Target, a HicB-like antitoxin of toxin-antitoxin system domain-containing protein from Bacteria: MRYLIVIEKTDTGYSAYSPDLSGCVATGATEVEVTQNMQEAIAFHLEGLQLEGLEIPQPSVSSAYVEIAA
Starting nanobody, numbered sequentially along the chain: QVQLVESGGGSVQAGGSLRLSCAASGRTDSINAYAWFRQAPGKERENVAVIESSNGRTYYAESVKGRFTISRDNAKNTVYLQMNSLKPEDTAVYYCAAGDRTFYTVKFPLFYDYWGQGTQVTVSS

A model of the two together, with the target as the first chain:
């Protein structure tokens, strides 16, 4: 099972979230670190949803780059 | 090492508005997120709204979307909750919270290490 994550640069490093998983967030000093932290965050988030008896959102979001003339 | 002090609570009639404030002091530069939680009598503490420090992203409980707005004034180290169109079911003690963890799920109190004392909001019909 794969969730899309979005990585944003911040003043102190990087922040990540997943469009399918509201409120699941990670930070890190590098893109590799924030990706690893986001994997842990998602695992914990899904476990928390299961323990609360809530539905697990299924991966449904995709992303694309589009080229625009500058 | 972070202190949070809430203010602005009180009594208001249904349909009214209140603005809560949360003044943060201490080592606030490591805080990743600020949140408002509330606890009504006989109920568990629930998340109301969250604002991330670095990017300003916000999250809201479904029950308050469109009525409540969380915001932050970096210069004053103060977080606000603007509460409009208040309903009797919004009656609760409102808590400000802050967390400095590297990852978190914004809804879960577990990820917030710093808490205020709470401020009472009472909405009468």
Every structure and every outcome below is a prediction model's reading of the interface, not a laboratory measurement.

Trial 1 takes the starting nanobody as its working design and makes the mutation Y59V. Tyr59 sits in CDR2, where its ring lies against Gly23 and Val25 of the target. The mutant is expected to be a weaker binder, so Tyr59 stays. With valine in place, the model no longer settles on an interface, and no new contacts can be read with confidence. A likely reason is size: valine is hydrophobic too, but it is much smaller than tyrosine and has no ring to cover the same patch.

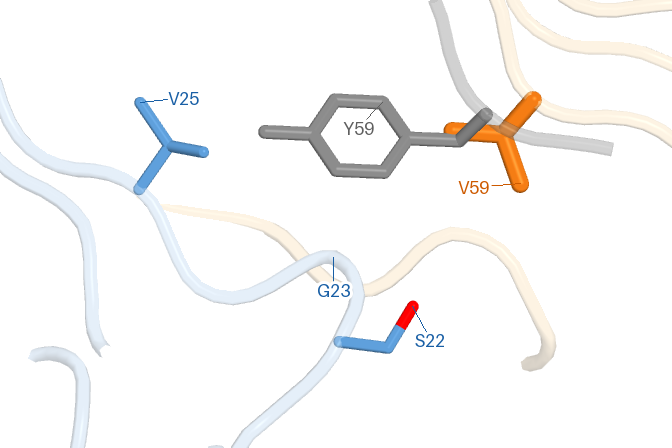
Close-up of Y59V, with the old side chain in gray, the new one in orange and the target's Ser22, Gly23 and Val25 in blue. Here and below, any dashes link polar atoms that lie close in one sampled model; the text counts only contacts that most of the models share.

Trial 2 makes N55R/R101E. Asn55, in CDR2, hydrogen-bonds to the target's Glu8, while Arg101, in CDR3, only grazes Thr27. The pair is predicted to bind better and becomes the working design. Arg55 now lies against Glu8, forms a salt bridge with it and hydrogen-bonds to the backbone of Lys9. Glu101 makes no more of Thr27 than the arginine did. The new charge pairing at position 55 is the plausible source of the gain, but the two mutations arrive together and this trial cannot separate them.

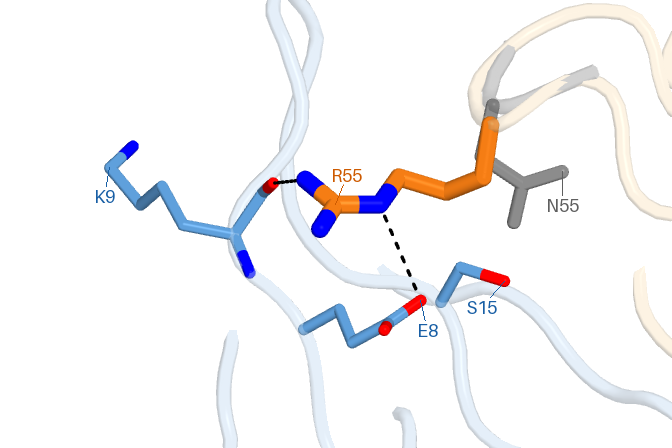
Close-up of N55R beside the target's Glu8, Lys9 and Ser15.

Trial 3 makes R55N, which puts the original residue back at position 55 while leaving Glu101 in place. Arg55 brings the salt bridge and packing to Glu8, plus the hydrogen bond to the backbone of Lys9. The mutant ranks worse by prediction, and Arg55 is kept. Asn55 recovers only its hydrogen bond to Glu8. Since nothing else differs, the comparison isolates the value of arginine here, probably because its positive charge answers the negative charge of Glu8. What Glu101 contributes remains open.

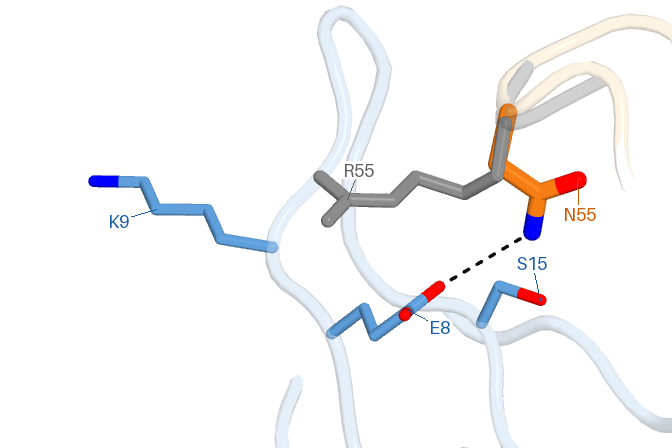
Close-up of R55N beside the target's Glu8, Lys9 and Ser15.

Trial 4 makes T105V in CDR3. In the working design, Thr105 rests against His45, on a helix of the target. The mutation is predicted to be helpful, and Val105 is carried forward. Valine still touches His45 and now also reaches Ala41 and Phe44 on the same helix. Elsewhere, the binder's Glu52 loses its packing on Val25, and Thr102 keeps only one of its two backbone hydrogen bonds with Thr27. The gain probably reflects polarity: valine is close to threonine in size, but a fully hydrophobic side chain suits neighbors like Ala41 and Phe44 better.

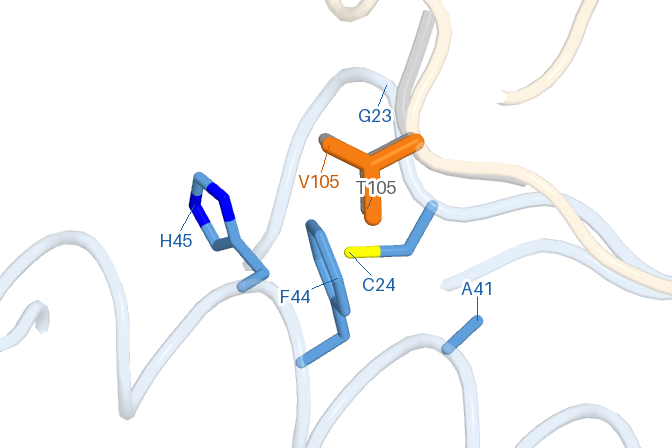
Close-up of T105V beside the target's Gly23, Cys24, Ala41, Phe44 and His45.

Trial 5 makes R55M/V106Q. Arg55 holds Glu8 and the backbone of Lys9, as before. Val106, in CDR3, packs on Gly23 and shares a backbone-to-backbone hydrogen bond with it. The double mutant is computed to be strongly unfavorable, and neither change is kept. The model has no trustworthy placement for either new residue. Methionine cannot replace arginine's charge, and glutamine brings polarity to a hydrophobic position; either could hurt, and the trial does not say how the damage divides.

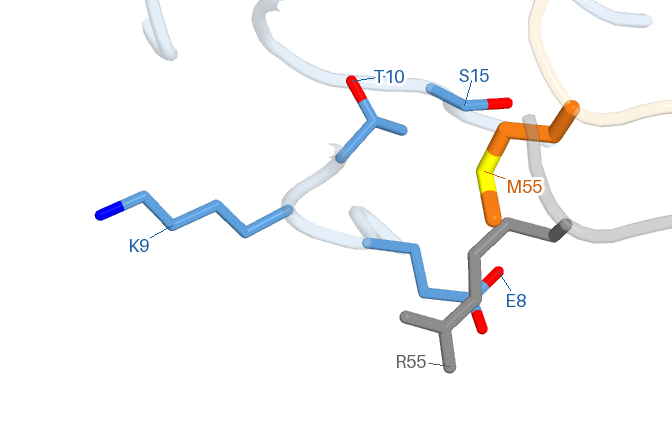
Close-up of R55M beside the target's Glu8, Lys9, Thr10 and Ser15.

Trial 6 makes K107L. Lys107 is in CDR3, between two residues that do touch the target, yet it has no steady target contact of its own. The mutant is predicted to bind far worse, and the lysine stays. Leu107 has no steady contact either, so the contacts do not explain the size of the loss. All that can be said is that a positive charge has been exchanged for a hydrophobic side chain.

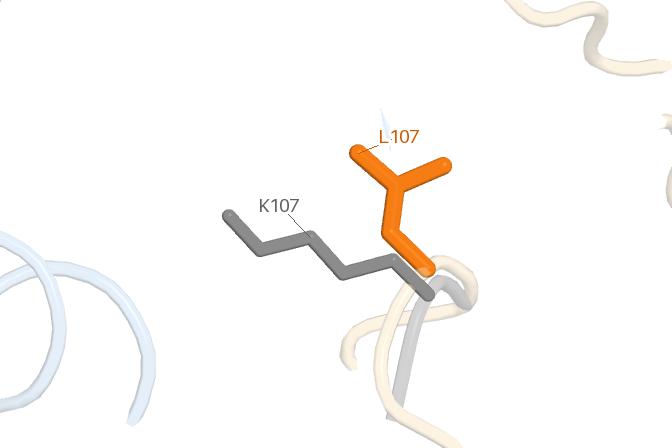
Close-up of K107L, where no target residue is close enough to be drawn.

Trial 7 makes R57Y/Y59V/V106K. In the working design, Arg57 forms a salt bridge with Glu8 and packs on the ring of Tyr17. Tyr59 covers Gly23 and Val25, and Val106 lines up with Gly23 through both backbone and side chain. The triple mutant ranks far worse in the predictions and is dropped. None of the three new residues has a contact that can be trusted. Y59V already looked unfavorable alone in the starting nanobody, but here the loss belongs to the group, which gives up a charge, a ring and a hydrophobic side chain at once.

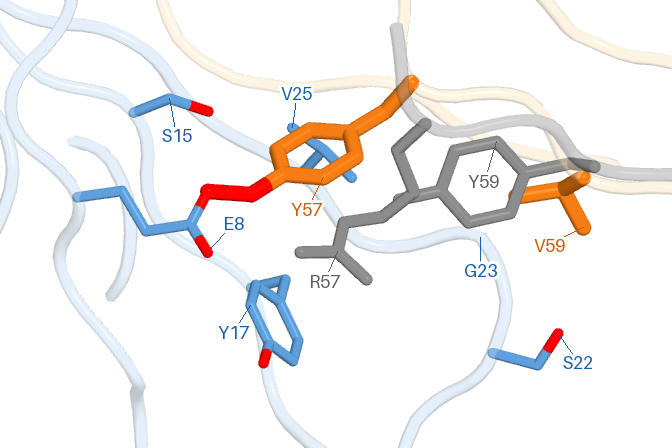
Close-up of R57Y/Y59V beside the target's Glu8, Ser15, Tyr17, Ser22, Gly23 and Val25.

Trial 8 makes Y104S/V106S. These CDR3 residues run alongside a stretch of the target: Tyr104 shares a backbone-to-backbone hydrogen bond with Val25 and packs on it, and Val106 does the same with Gly23. The double mutant is expected to be a much weaker binder, and the working design is unchanged. The model cannot place either serine reliably at the interface. Serine is small and polar, so it probably gives up the hydrophobic cover that both original side chains provide, though the two effects cannot be told apart.

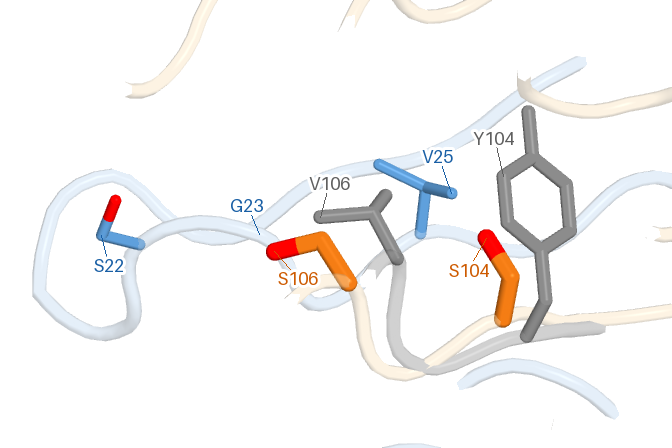
Close-up of Y104S/V106S beside the target's Ser22, Gly23 and Val25.

Trial 9 makes F103I. Phe103, in CDR3, packs on Ala26 in a strand and on Asn37, Glu40 and Ala41 in a helix, so it bridges two parts of the target. The mutation is computed to be unfavorable, and the phenylalanine stays. Ile103 keeps the three helix contacts but loses Ala26. Isoleucine is hydrophobic but smaller and not aromatic, which probably leaves it unable to cover both surfaces.

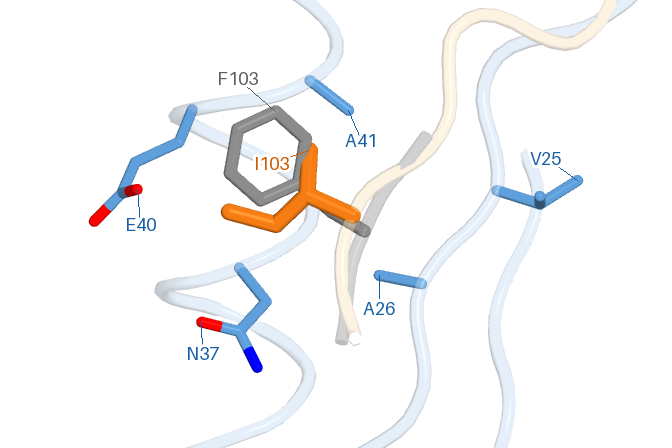
Close-up of F103I beside the target's Val25, Ala26, Asn37, Glu40 and Ala41.

Trial 10 makes S54Q in CDR2, where Ser54 rests against Thr10, in a loop of the target. The mutation is predicted to be harmless, ranking about level with the working design, and it is not carried forward. Gln54 still rests against Thr10, and nearby Arg57 picks up a hydrogen bond to the backbone of Ala16. The longer side chain is also polar and finds no new partner of its own, which fits the lack of change.

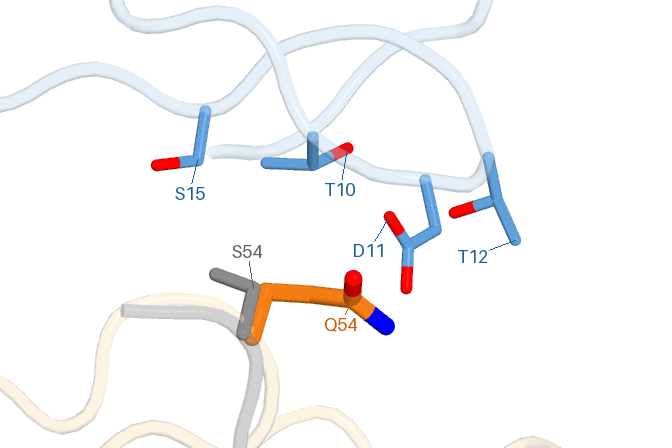
Close-up of S54Q beside the target's Thr10, Asp11, Thr12 and Ser15.

Trial 11 makes F108G. Phe108, in CDR3, packs on Phe44, the aromatic residue on the target's helix. The mutant is predicted to bind far worse, and Phe108 is retained. No dependable contact remains at position 108. Glycine has no side chain to set against Phe44, which is the simplest explanation.

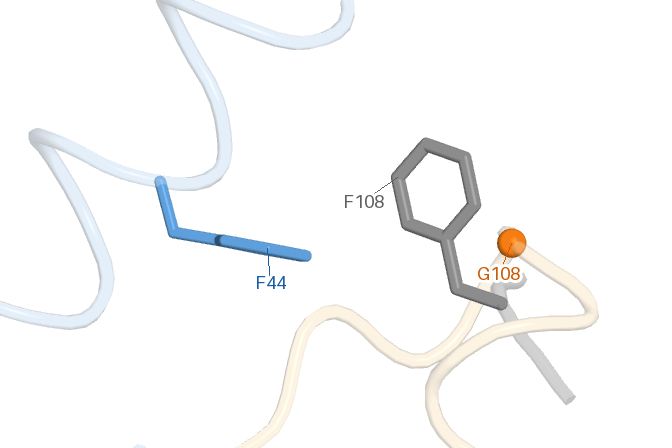
Close-up of F108G beside the target's Phe44.

Trial 12 makes R57K. Arg57 pairs with Glu8 and packs on Tyr17. The mutant ranks far worse by prediction, so the arginine is kept. Lys57 has no steady target contact, even though it carries the same charge. Arg55 shifts as well, now packing on Tyr17 and losing its hydrogen bond to the backbone of Lys9. Positive charge alone therefore seems insufficient here; arginine's larger, flatter end group probably matters for serving Glu8 and Tyr17 together.

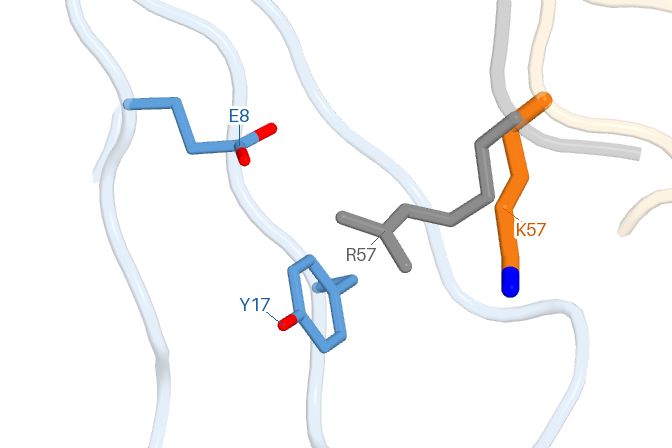
Close-up of R57K beside the target's Glu8 and Tyr17.

Trial 13 makes V106N, changing position 106 by itself. Val106 still packs on Gly23 and shares the backbone-to-backbone hydrogen bond with it. The mutation is computed to be highly unfavorable and is not kept. The model finds no confident position for Asn106 against the target. Asparagine is similar in size to valine, so its polarity is the likelier problem. This single change also shows that position 106 can cause a large predicted loss unaided.

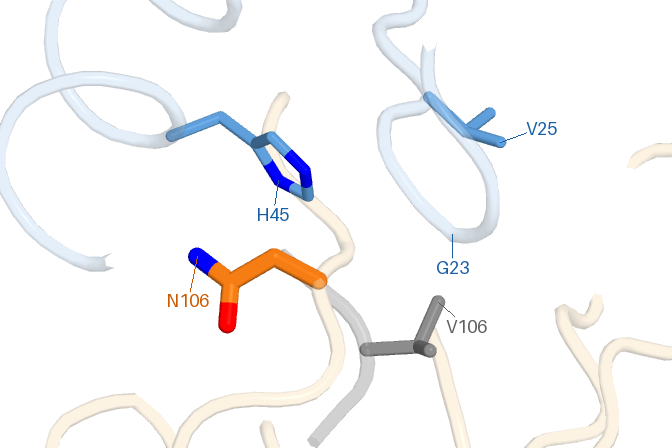
Close-up of V106N beside the target's Gly23, Val25 and His45.

Trial 14 makes F108Y, at the position that packs on Phe44. The mutant is expected to be a stronger binder, and Tyr108 joins the working design. The new ring still packs on Phe44, and at a distance Ser54 gains a hydrogen bond to Ser15. Tyrosine keeps the aromatic face and adds a polar hydroxyl, which may suit the edge of the interface, but no contact from that hydroxyl is seen, so the reason for the gain remains uncertain.

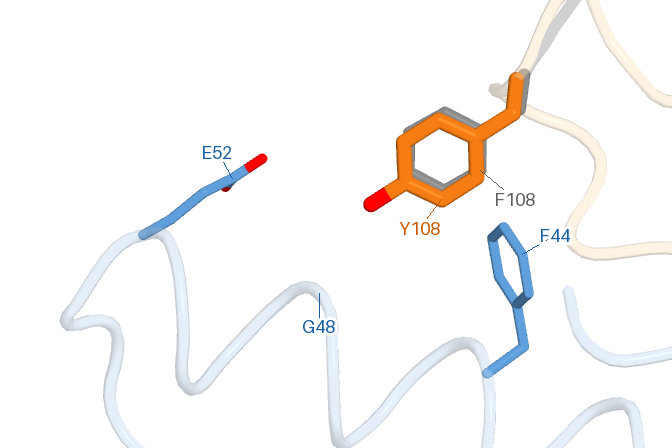
Close-up of F108Y beside the target's Phe44, Gly48 and Glu52.

Trial 15 makes E52L/T102A/L110K. The binder's Glu52, in CDR2, has no steady target contact at this point. Thr102 shares a backbone-to-backbone hydrogen bond with Thr27, and Leu110 packs on Phe44. The triple mutant is predicted to be helpful and becomes the working design. Leu52 now packs on Val25, Ala102 makes a second backbone hydrogen bond to Thr27, and Lys110 still packs on Phe44, while Ser54 loses its bond to Ser15. Hydrophobic Leu52 against Val25 is a sensible match, but the gain belongs to the three together.

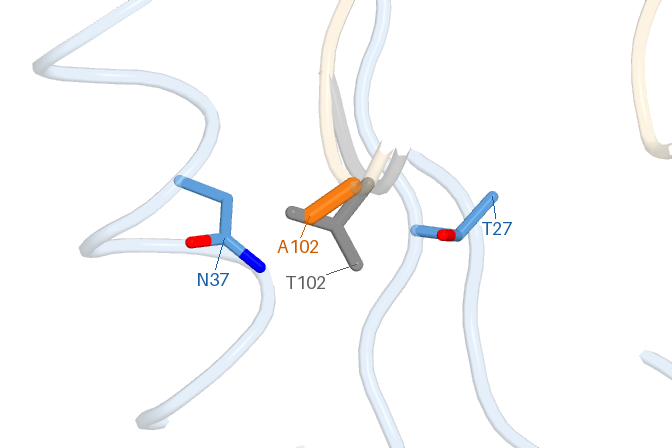
Close-up of T102A beside the target's Thr27 and Asn37.

Trial 16 makes K107L again, now in a changed setting: Lys107 forms a salt bridge with the target's Glu52. The mutant is predicted to bind far worse, and the lysine stays. Leu107 touches nothing steadily, and Ala102 loses one of its backbone hydrogen bonds to Thr27. Leucine cannot pair with a negative charge, which probably accounts for part of the loss. The same mutation fared just as badly when no salt bridge was visible, so that may not be the whole story.

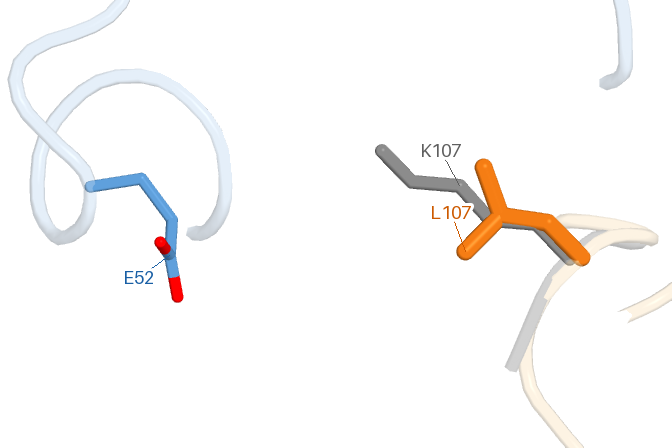
Close-up of K107L beside the target's Glu52.

Trial 17 makes S54N/Y104V/F111Y. Ser54 rests on Thr10, Tyr104 pairs with and packs on Val25, and Phe111, in CDR3, packs on Phe44. The triple mutant is computed to be far less favorable, and the working design stands. Asn54 still rests on Thr10. Val104 keeps the backbone hydrogen bond but loses the packing, and Tyr111 hardly meets Phe44. Tyr108 and Lys110 also come away from Phe44, while Phe103 moves onto it. Thinner cover over Val25 and Phe44 probably explains the loss, without showing which mutation matters most.

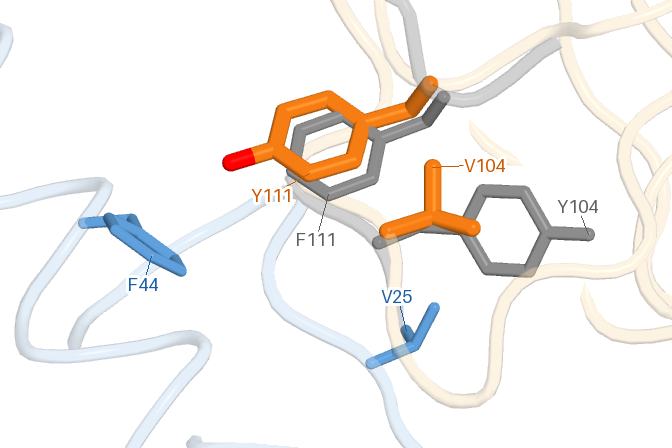
Close-up of Y104V/F111Y beside the target's Val25 and Phe44.

The best design overall is therefore the one formed in trial 15, which carries E52L, N55R, R101E, T102A, T105V, F108Y and L110K and is predicted to bind far better than the starting nanobody.
Final design: QVQLVESGGGSVQAGGSLRLSCAASGRTDSINAYAWFRQAPGKERENVAVILSSRGRTYYAESVKGRFTISRDNAKNTVYLQMNSLKPEDTAVYYCAAGDEAFYVVKYPKFYDYWGQGTQVTVSS

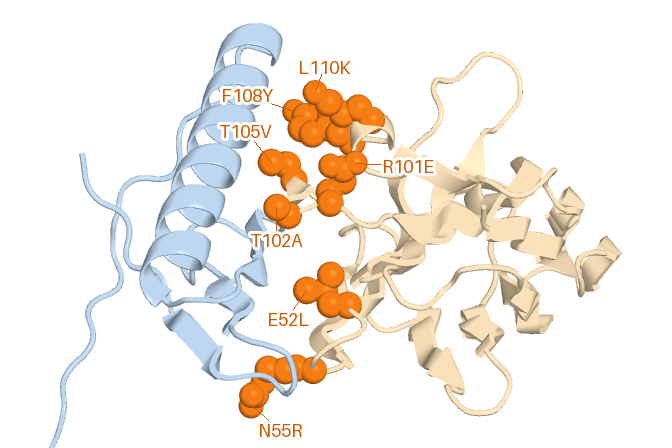
The whole final complex, with the target in pale blue, the binder in pale orange and the side chains that differ from the start as orange spheres.

For this target, the predictions favor a binder that does three things. First, it places positive charge by Glu8. Arginine is favored at 55, where asparagine alone ranks worse, and at 57, where even lysine loses heavily. Lysine is likewise favored at 107, where leucine fails twice, perhaps because the target's Glu52 is near.

Second, it runs CDR3 along Gly23, Val25 and Thr27, with backbone hydrogen bonds from 106, 104 and 102. Valine is favored at 106: asparagine alone costs a great deal, and the glutamine, lysine and serine variants fail in combinations. Tyrosine looks best at 104, though its replacements were never seen alone. In CDR2, Tyr59 adds cover over Gly23 and Val25 that valine does not match.

Third, it covers the helix around Ala41 and Phe44 with hydrophobic and aromatic side chains: phenylalanine at 103, valine at 105 and an aromatic residue at 108, with tyrosine ahead of phenylalanine. Phenylalanine at 111 probably belongs here too, but the evidence comes from a group of changes.

Position 54 tolerates glutamine in place of serine. Leu52, Ala102 and Lys110 are favored only as a set, and the value of Glu101 is unresolved. What the predictions advise against is losing the arginines at 55 and 57, putting polar residues at 106, or trimming the large side chains at 59, 103 and 108.